Student: The target is ribosomal protein L7/L12 from Allokutzneria, possibly just one domain, and the binder is a nanobody, numbered sequentially.

Target: MKIVPEGCDEFDVILLDAPGPRTPTLRIIREVTGWSIAEAREKIDNTPVLLLEATRKWRADQLKRRLADVGAKAEVRASE

Starting binder: QVQLVESGGGLVQAGGSLRLSCAASGFTISISDMHWYRQAPGKEREWVAAIWSGTGATHYADSVKGRFTISRDNAKNTVYLQMNSLKPEDTAVYYCNVEILDDYDYDETYWGQGTQVTVSA

Co-folded model of the target and the binder:
């Protein structure tokens, strides 16, 4: 059980779009999610898709940057 | 053995059309991401269009949207690029590309030898 103080800022990372060749995006996504190639492909076909849930802002921002470097668009959104 | 053979290139006047074909063997195109790239002299190879495995969703570089259409014929194991409203800037060698991805053989990429497209003013 993870105890999170009330008002602690945790963040989700949402993949919005991955135009172009998707292999570089798939590599990043599978690294962070652990999805099989078939799962990752299915998810990327059905954006928007949650990639990471309830993580620290620096990690969420890092993932967003890695995705942008390969042409993918992601959003960092405060967790509910 | 994976092979990709492009055809259909040639010389065409600006405003004209060409249809490129990529005959694939050694794998099934419907379960693979298939791409067209192009390379003009002295420039880096640039991505043009993709047709994704499964649903067959299509994607295009901004420079060709509305003019080029990628499609496939799964029965012939062939991918096509219909190029309309051609411009001199479209002059390049066009390459077919496949990425064959599974859990055992991740990141296998294959290229055809290319077909020359020349668009005269």
């Amino acid at each position: 059980m993870k105890i999170v103080p009330e008002g602690c800022d945790e963040f989700d990372v949402i993949l919005l779009d991955a135009p172009g060749p998707r292999t570089p995006t798939l590599r990043i996504i599978r690294e962070v999610t652990g999805w099989s190639i078939a799962e990752a492909r299915e998810k990327i076909d059905n954006t928007p898709v949650l990639l990471l849930e309830a993580t620290r802002k620096w990690r969420a921002d890092q993932l967003k940057r890695r995705l942008a470097d390969v042409g993918a668009k992601a959003e960092v959104r405060a967790s509910e | 053995q994976v092979q990709l053979v492009e055809s259909g290139g040639g010389l065409v006047q600006a405003g004209g059309s060409l249809r490129l074909s990529c005959a694939a063997s050694g794998f099934t195109i419907s379960i693979s991401d298939m791409h067209w790239y192009r390379q003009a002299p002295g420039k880096e190879r640039e991505w043009v269009a993709a047709i994704w495995s499964g649903t067959g969703a299509t994607h295009y570089a901004d420079s060709v949207k509305g003019r080029f259409t990628i499609s496939r014929d799964n029965a012939k194991n062939t991918v096509y690029l219909q190029m309309n409203s051609l411009k001199p800037e479209d002059t390049a060698v066009y390459y077919c590309n496949v990425e064959i991805l599974d859990d055992y053989d991740y990141d296998e990429t294959y290229w055809g030898q290319g077909t020359q497209v020349t668009v005269s003013a």

Where is the site?

Tutor: It spans the target's loop around Gly20 and Pro21 and helical surfaces from Arg22 to Arg30 and Ile37 to Asp45. All structures and binding changes here are computed, not measured. Each trial is compared with the baseline, the best design so far.

Student: In the binder's CDR3, Leu101 packs against the target's Thr23, Leu26 and Ile37, while Asp103 salt-bridges to Arg30 and hydrogen-bonds to Ile37's backbone. Is L101R+D103N predicted to be the better binder?

Tutor: No, predicted worse, with no reliable pose. Adding positive charge and removing negative charge probably suits this arginine-rich site poorly.

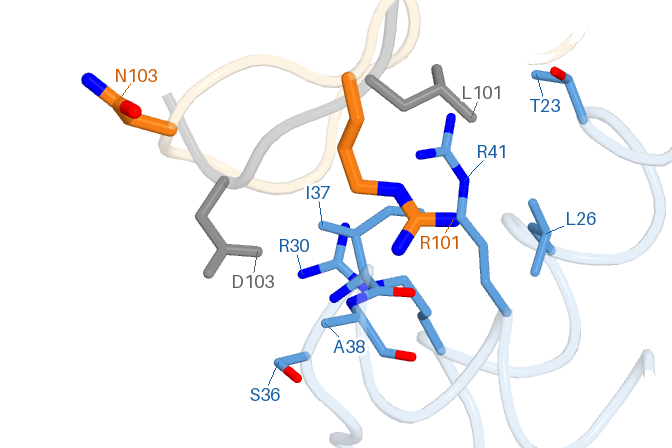
L101R+D103N near the target's Leu26, Arg30 and Ile37, with old side chains gray, new ones orange and target residues blue. Throughout, dashed lines are the polar contacts of just the one model drawn; the description keeps to bonds found in a majority of the models.

Student: The binder's Thr55, in CDR2, grazes Asp45, and its Asp102 grazes Ile37. Should I expect T55K+D102V to boost binding?

Tutor: Yes, a large boost is predicted, making this the baseline. Lys55 hydrogen-bonds to the target's Asn46, while Val102 has no stable contact. The binder's Ala50, Trp52 and His59 gain contacts with Gly20, though Asp103 loses its salt bridge and hydrogen bond. Better seating of CDR2 may explain it, but neither substitution is isolated.

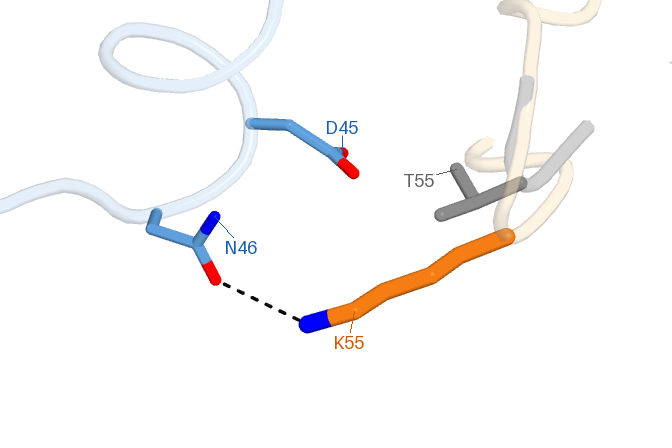
T55K beside the target's Asp45 and Asn46.

Student: The binder's Ala50 now rests against Gly20. Does A50S disrupt association?

Tutor: No, association is predicted to improve, and Ser50 joins the baseline. It packs against Gly20 as alanine does, so the contacts leave the gain unexplained.

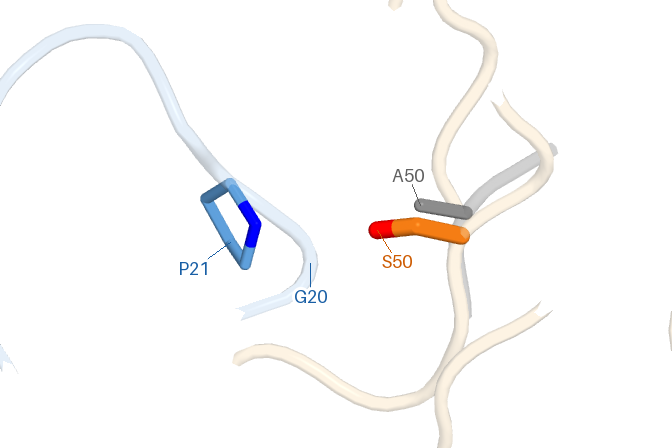
A50S beside the target's Gly20 and Pro21.

Student: Besides Ser50 on Gly20, the binder's Trp52 hydrogen-bonds to Gly20's backbone and packs against Gly20, Arg22, Ile44 and Asp45. Would you keep S50A+W52V or drop it?

Tutor: Drop it; predicted binding suffers greatly, and no dependable pose emerges. Valine probably cannot cover the indole's surface, though the pair also undoes the serine's gain.

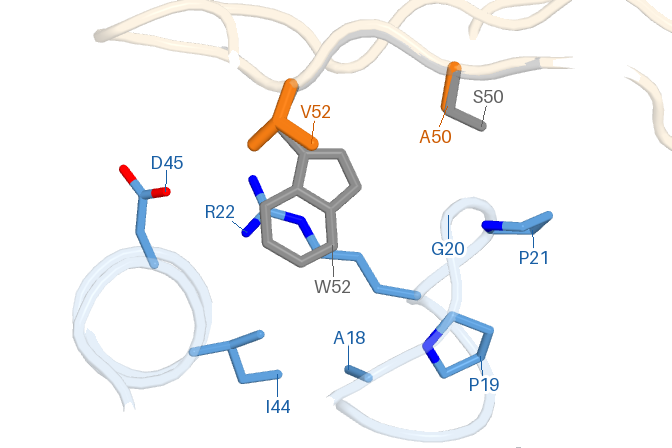
S50A+W52V near the target's Gly20, Arg22 and Ile44.

Student: The binder's Leu101 currently lies against Ile37 and Ala38. Does L101I retain less affinity than the baseline?

Tutor: No, predicted affinity is about the same, so leucine stays. Isoleucine keeps those contacts and reaches Arg41, while the binder's Tyr104 loses its hold on Ala38. The changes may offset each other.

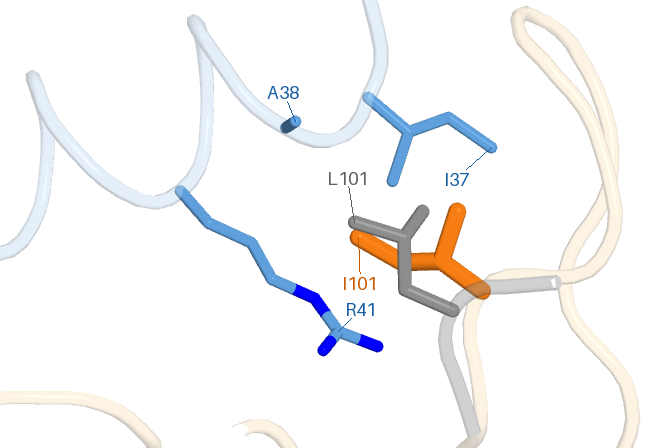
L101I beside the target's Ile37, Ala38 and Arg41.

Student: The binder's Ser50 touches Gly20, Leu101 touches Ile37 and Ala38, and Glu108 has no lasting contact. Verdict on S50A+L101I+E108G?

Tutor: Strongly detrimental in the prediction. Ala50 only brushes Gly20, Ile101 keeps just Ile37, and Gly108 makes no stable contact. The binder's Tyr104 loses its packing on Ser36 and backbone hydrogen bonds to Ile37 and Ala38. Since L101I alone is neutral, losing the serine or loosening CDR3 with glycine may be responsible.

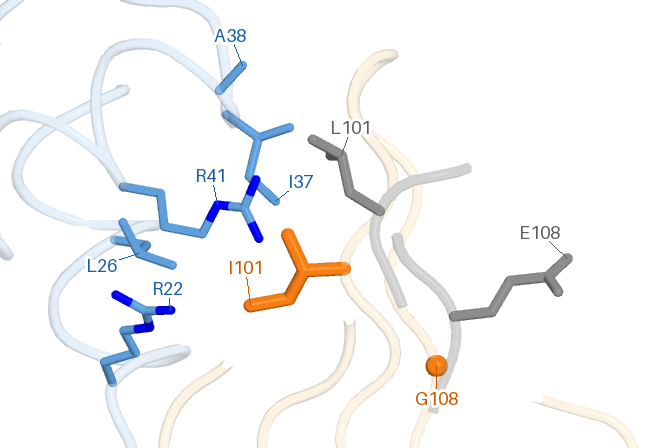
L101I and E108G, with the target's Ile37, Ala38 and Arg41.

Student: The binder's Trp52 spans Gly20, Arg22, Ile44 and Asp45, and Leu101 meets Ile37 and Ala38. Is W52E+L101K predicted to bind better?

Tutor: No, predicted far worse, without a trustworthy pose. Both substitutions put charges where hydrophobic side chains pack, which is probably costly.

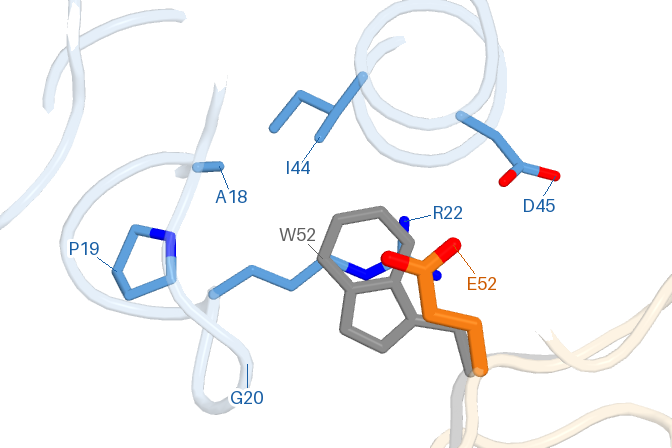
W52E near the target's Gly20, Arg22 and Asp45.

Student: In CDR1, the binder's Asp33 salt-bridges to Arg22; in CDR3, Tyr106 skims Ile37. Should I expect D33N+Y106W to boost binding?

Tutor: No, expect a steep decline, with the pose unresolved. Asparagine cannot form the salt bridge, a plausible cause, though the larger ring at 106 could also interfere.

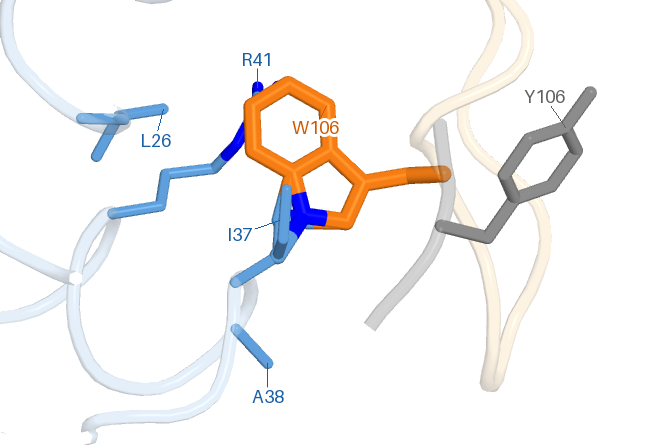
Y106W near the target's Leu26 and Ile37.

Student: The target's Arg22 pairs with Asp33 and also hydrogen-bonds to the binder's Ser53. Does D33S+S53R disrupt association?

Tutor: Yes, severe disruption is predicted, and no pose is convincing. Arg22 loses its negative partner and is offered a positive neighbor, and either could hurt.

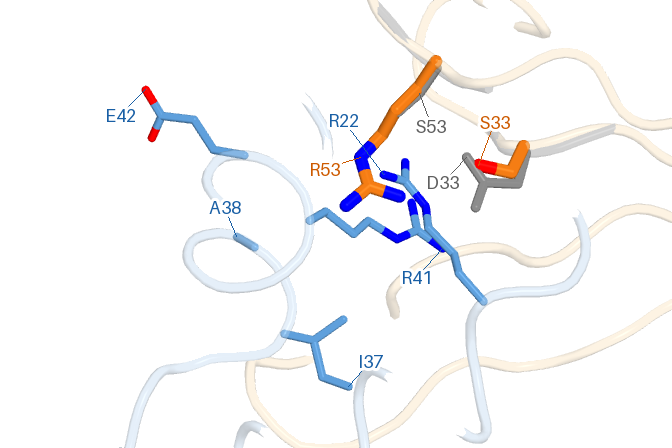
D33S+S53R near the target's Arg22 and Arg41.

Student: Alongside Ser53's bond to Arg22, the binder's Glu99 in CDR3 hydrogen-bonds to Thr23 and has a backbone hydrogen bond with Arg41. Keep S53N+E99I or drop it?

Tutor: Drop it; predicted binding falls sharply, leaving the placement uncertain. Isoleucine's side chain cannot hydrogen-bond to Thr23, and asparagine may crowd Arg22. Their effects cannot be separated.

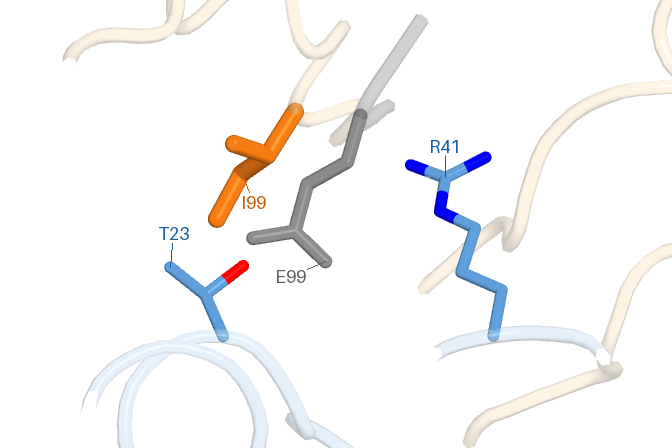
E99I near the target's Thr23 and Arg41.

Student: The binder's Ser53 bonds to Arg22, while Tyr104 packs against Ser36 and Ala38 and forms backbone hydrogen bonds with Ile37 and Ala38. Does S53G+Y104F retain less affinity?

Tutor: No, it is predicted to retain about the same, and the baseline stands. Gly53 merely grazes Arg22 and Asp45. Phe104 keeps the backbone bonds and Ala38 packing, suggesting that neither hydroxyl is essential.

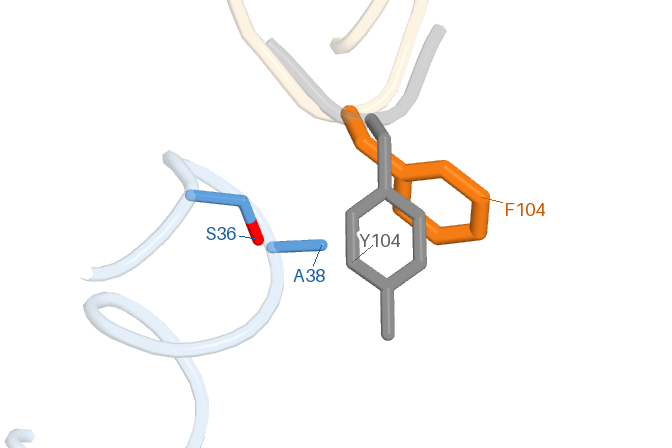
Y104F beside the target's Ser36 and Ala38.

Student: The binder's Trp52 covers the patch from Gly20 to Ile44, and Tyr104 runs along Ser36 to Ala38. Verdict on W52D+Y104I?

Tutor: Highly detrimental, as modelled, with no settled pose. Aspartate probably sacrifices the indole's packing while bringing negative charge near the target's Asp45. Isoleucine's share is unknown.

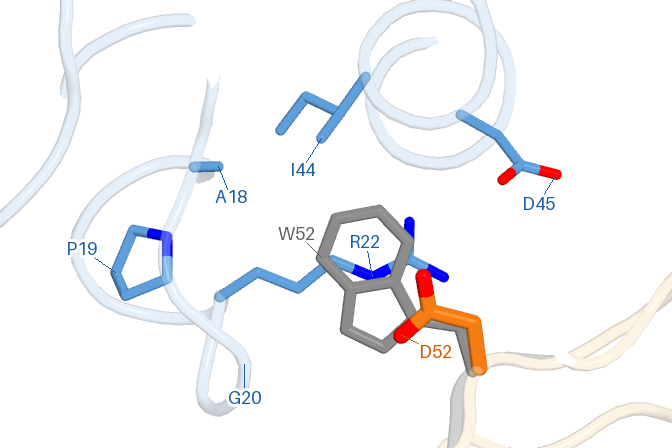
W52D near the target's Arg22, Ile44 and Asp45.

Student: Trp52 supplies both packing and the hydrogen bond to the target's Gly20 backbone. Is W52Y predicted to be the better binder?

Tutor: No, predicted far worse, again without a reliable pose. An aromatic ring alone seems insufficient: tyrosine is smaller and places its hydrogen-bond donor differently.

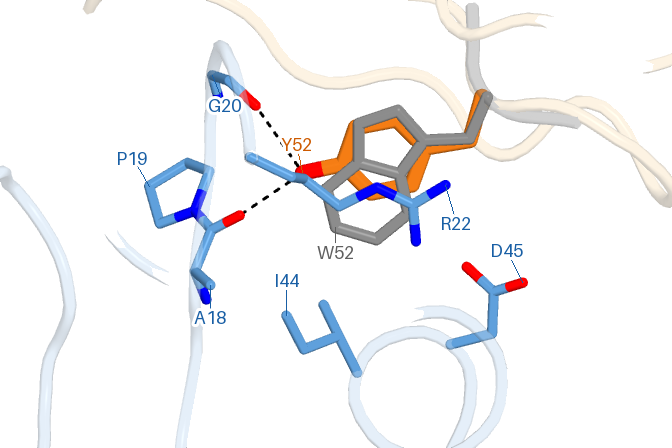
W52Y near the target's Gly20, Arg22 and Ile44.

Student: Among Trp52's partners is the target's hydrophobic Ile44. Should I expect W52V alone to boost binding?

Tutor: No, expect a large decline and an undetermined pose. This occurs with Ser50 intact, so valine could account for the earlier S50A+W52V result. The position appears to need tryptophan's shape and donor as well as hydrophobicity.

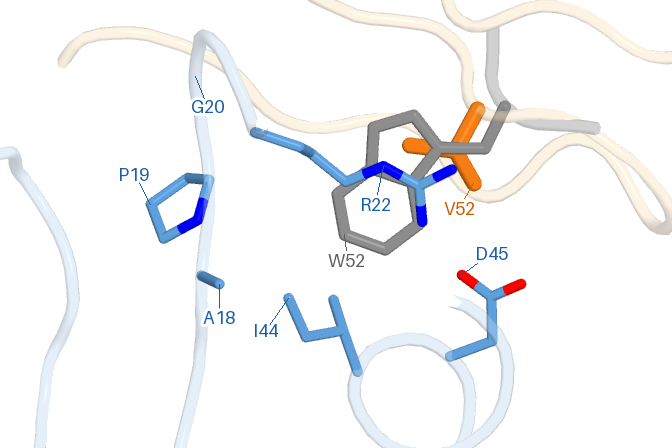
W52V near the target's Gly20, Ile44 and Asp45.

Student: The binder's Ser50 touches Gly20, Glu99 bonds with Thr23 and Arg41, and Val102 has no persistent contact. Does S50A+E99D+V102D disrupt association?

Tutor: No, association is predicted to improve, and this becomes the baseline. Ala50 packs against Gly20, Asp99 both hydrogen-bonds to and packs against Thr23, and Asp102 makes a backbone hydrogen bond with Arg30.

Elsewhere, the binder's Ile31 gains a backbone hydrogen bond with Arg41, Asp33 packs against Arg22, and Leu101 reaches Thr23. Lys55 lets go of Asn46, Leu101 of Ala38, and Tyr104 of Ser36. The shorter acid may draw CDR3 toward Thr23, and added negative charge may suit the arginines, but no single substitution earns the credit.

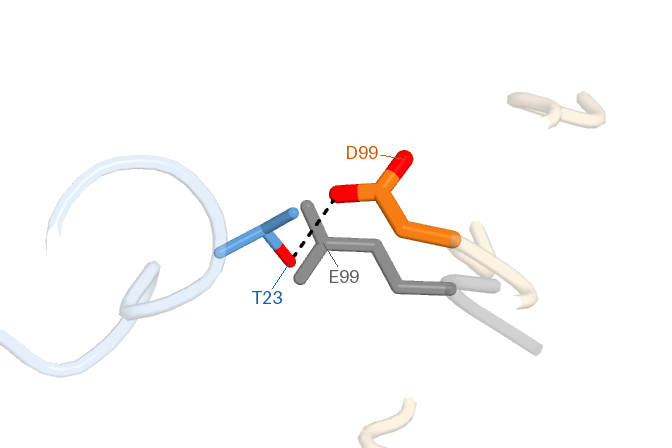
E99D beside the target's Thr23.

Student: The binder's Asp33 now packs against Arg22 as well as pairing with it, and Asp102 has that backbone bond with Arg30. Keep D33E+D102N or drop it?

Tutor: Drop it; predicted binding suffers badly, with no credible pose. Glutamate keeps the charge, so its extra length may spoil the fit. Losing the charge at 102 could contribute, although the earlier baseline manages with valine there.

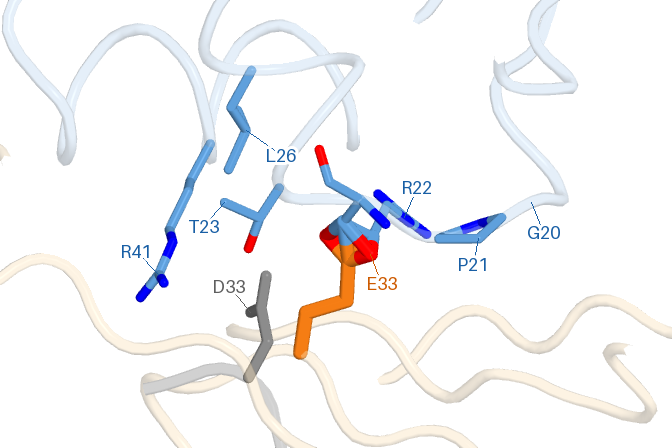
D33E near the target's Pro21 and Arg22.

Student: The binder's Lys55 lies against Asp45, Asp99 bonds to Thr23, and Asp107 salt-bridges to Arg27. Does K55L+D99N+D107G retain less affinity?

Tutor: Yes, far less is predicted, and the pose is indeterminate. Each substitution removes a charge, and the Arg27 salt bridge becomes impossible, so lost charge complementarity is a reasonable guess.

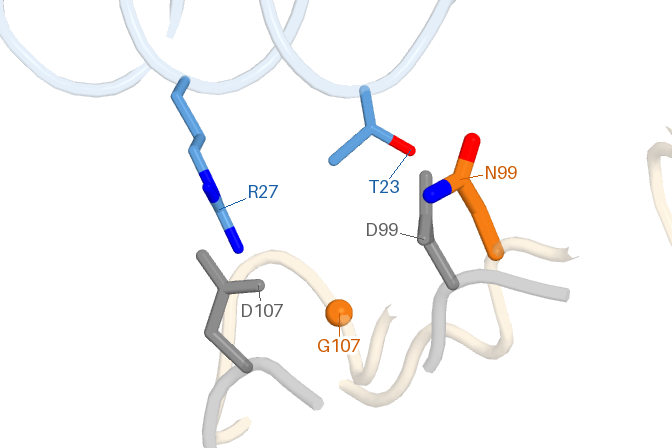
D99N and D107G near the target's Thr23 and Arg27.

Student: Which design is best overall?

Tutor: The one from S50A+E99D+V102D, predicted to bind far better than the start, with a confidently modelled interface. Positions 50 and 102 have reverted, so only T55K+E99D distinguishes it.

Final binder: QVQLVESGGGLVQAGGSLRLSCAASGFTISISDMHWYRQAPGKEREWVAAIWSGKGATHYADSVKGRFTISRDNAKNTVYLQMNSLKPEDTAVYYCNVDILDDYDYDETYWGQGTQVTVSA

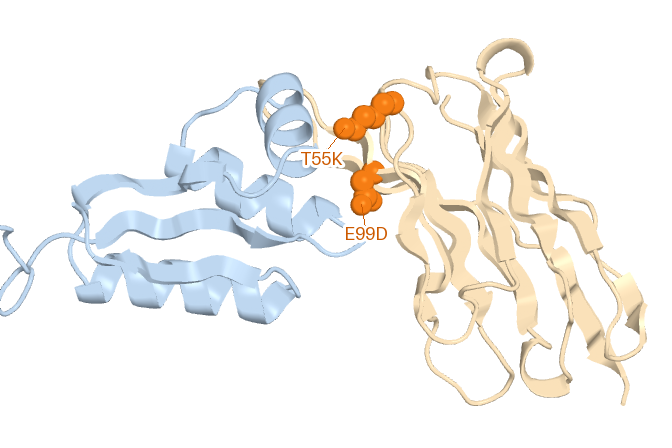
The final complex, with the target pale blue, the binder pale orange and side chains differing from the start as orange spheres.

Student: What does this target want from a binder?

Tutor: The predictions most clearly favor tryptophan at binder position 52, bonding to Gly20's backbone and covering Arg22, Ile44 and Asp45. Trp47, His35, His59 and a small residue at 50 pack around the target's Gly20 and Pro21.

They also favor acids facing the arginines: Asp33 for Arg22, Asp103 for Arg30 and Asp107 for Arg27. Add a short acid at 99 for Thr23, lysine at 55 beside Asp45, and leucine or isoleucine at 101 against Ile37. These charge preferences are less certain, resting on contacts and combined substitutions.

The hydroxyls at 53 and 104 look dispensable. The predictions argue against replacing Trp52 and, more tentatively, against altering Asp33, neutralizing the interface acids or putting positive charge at 53 or 101.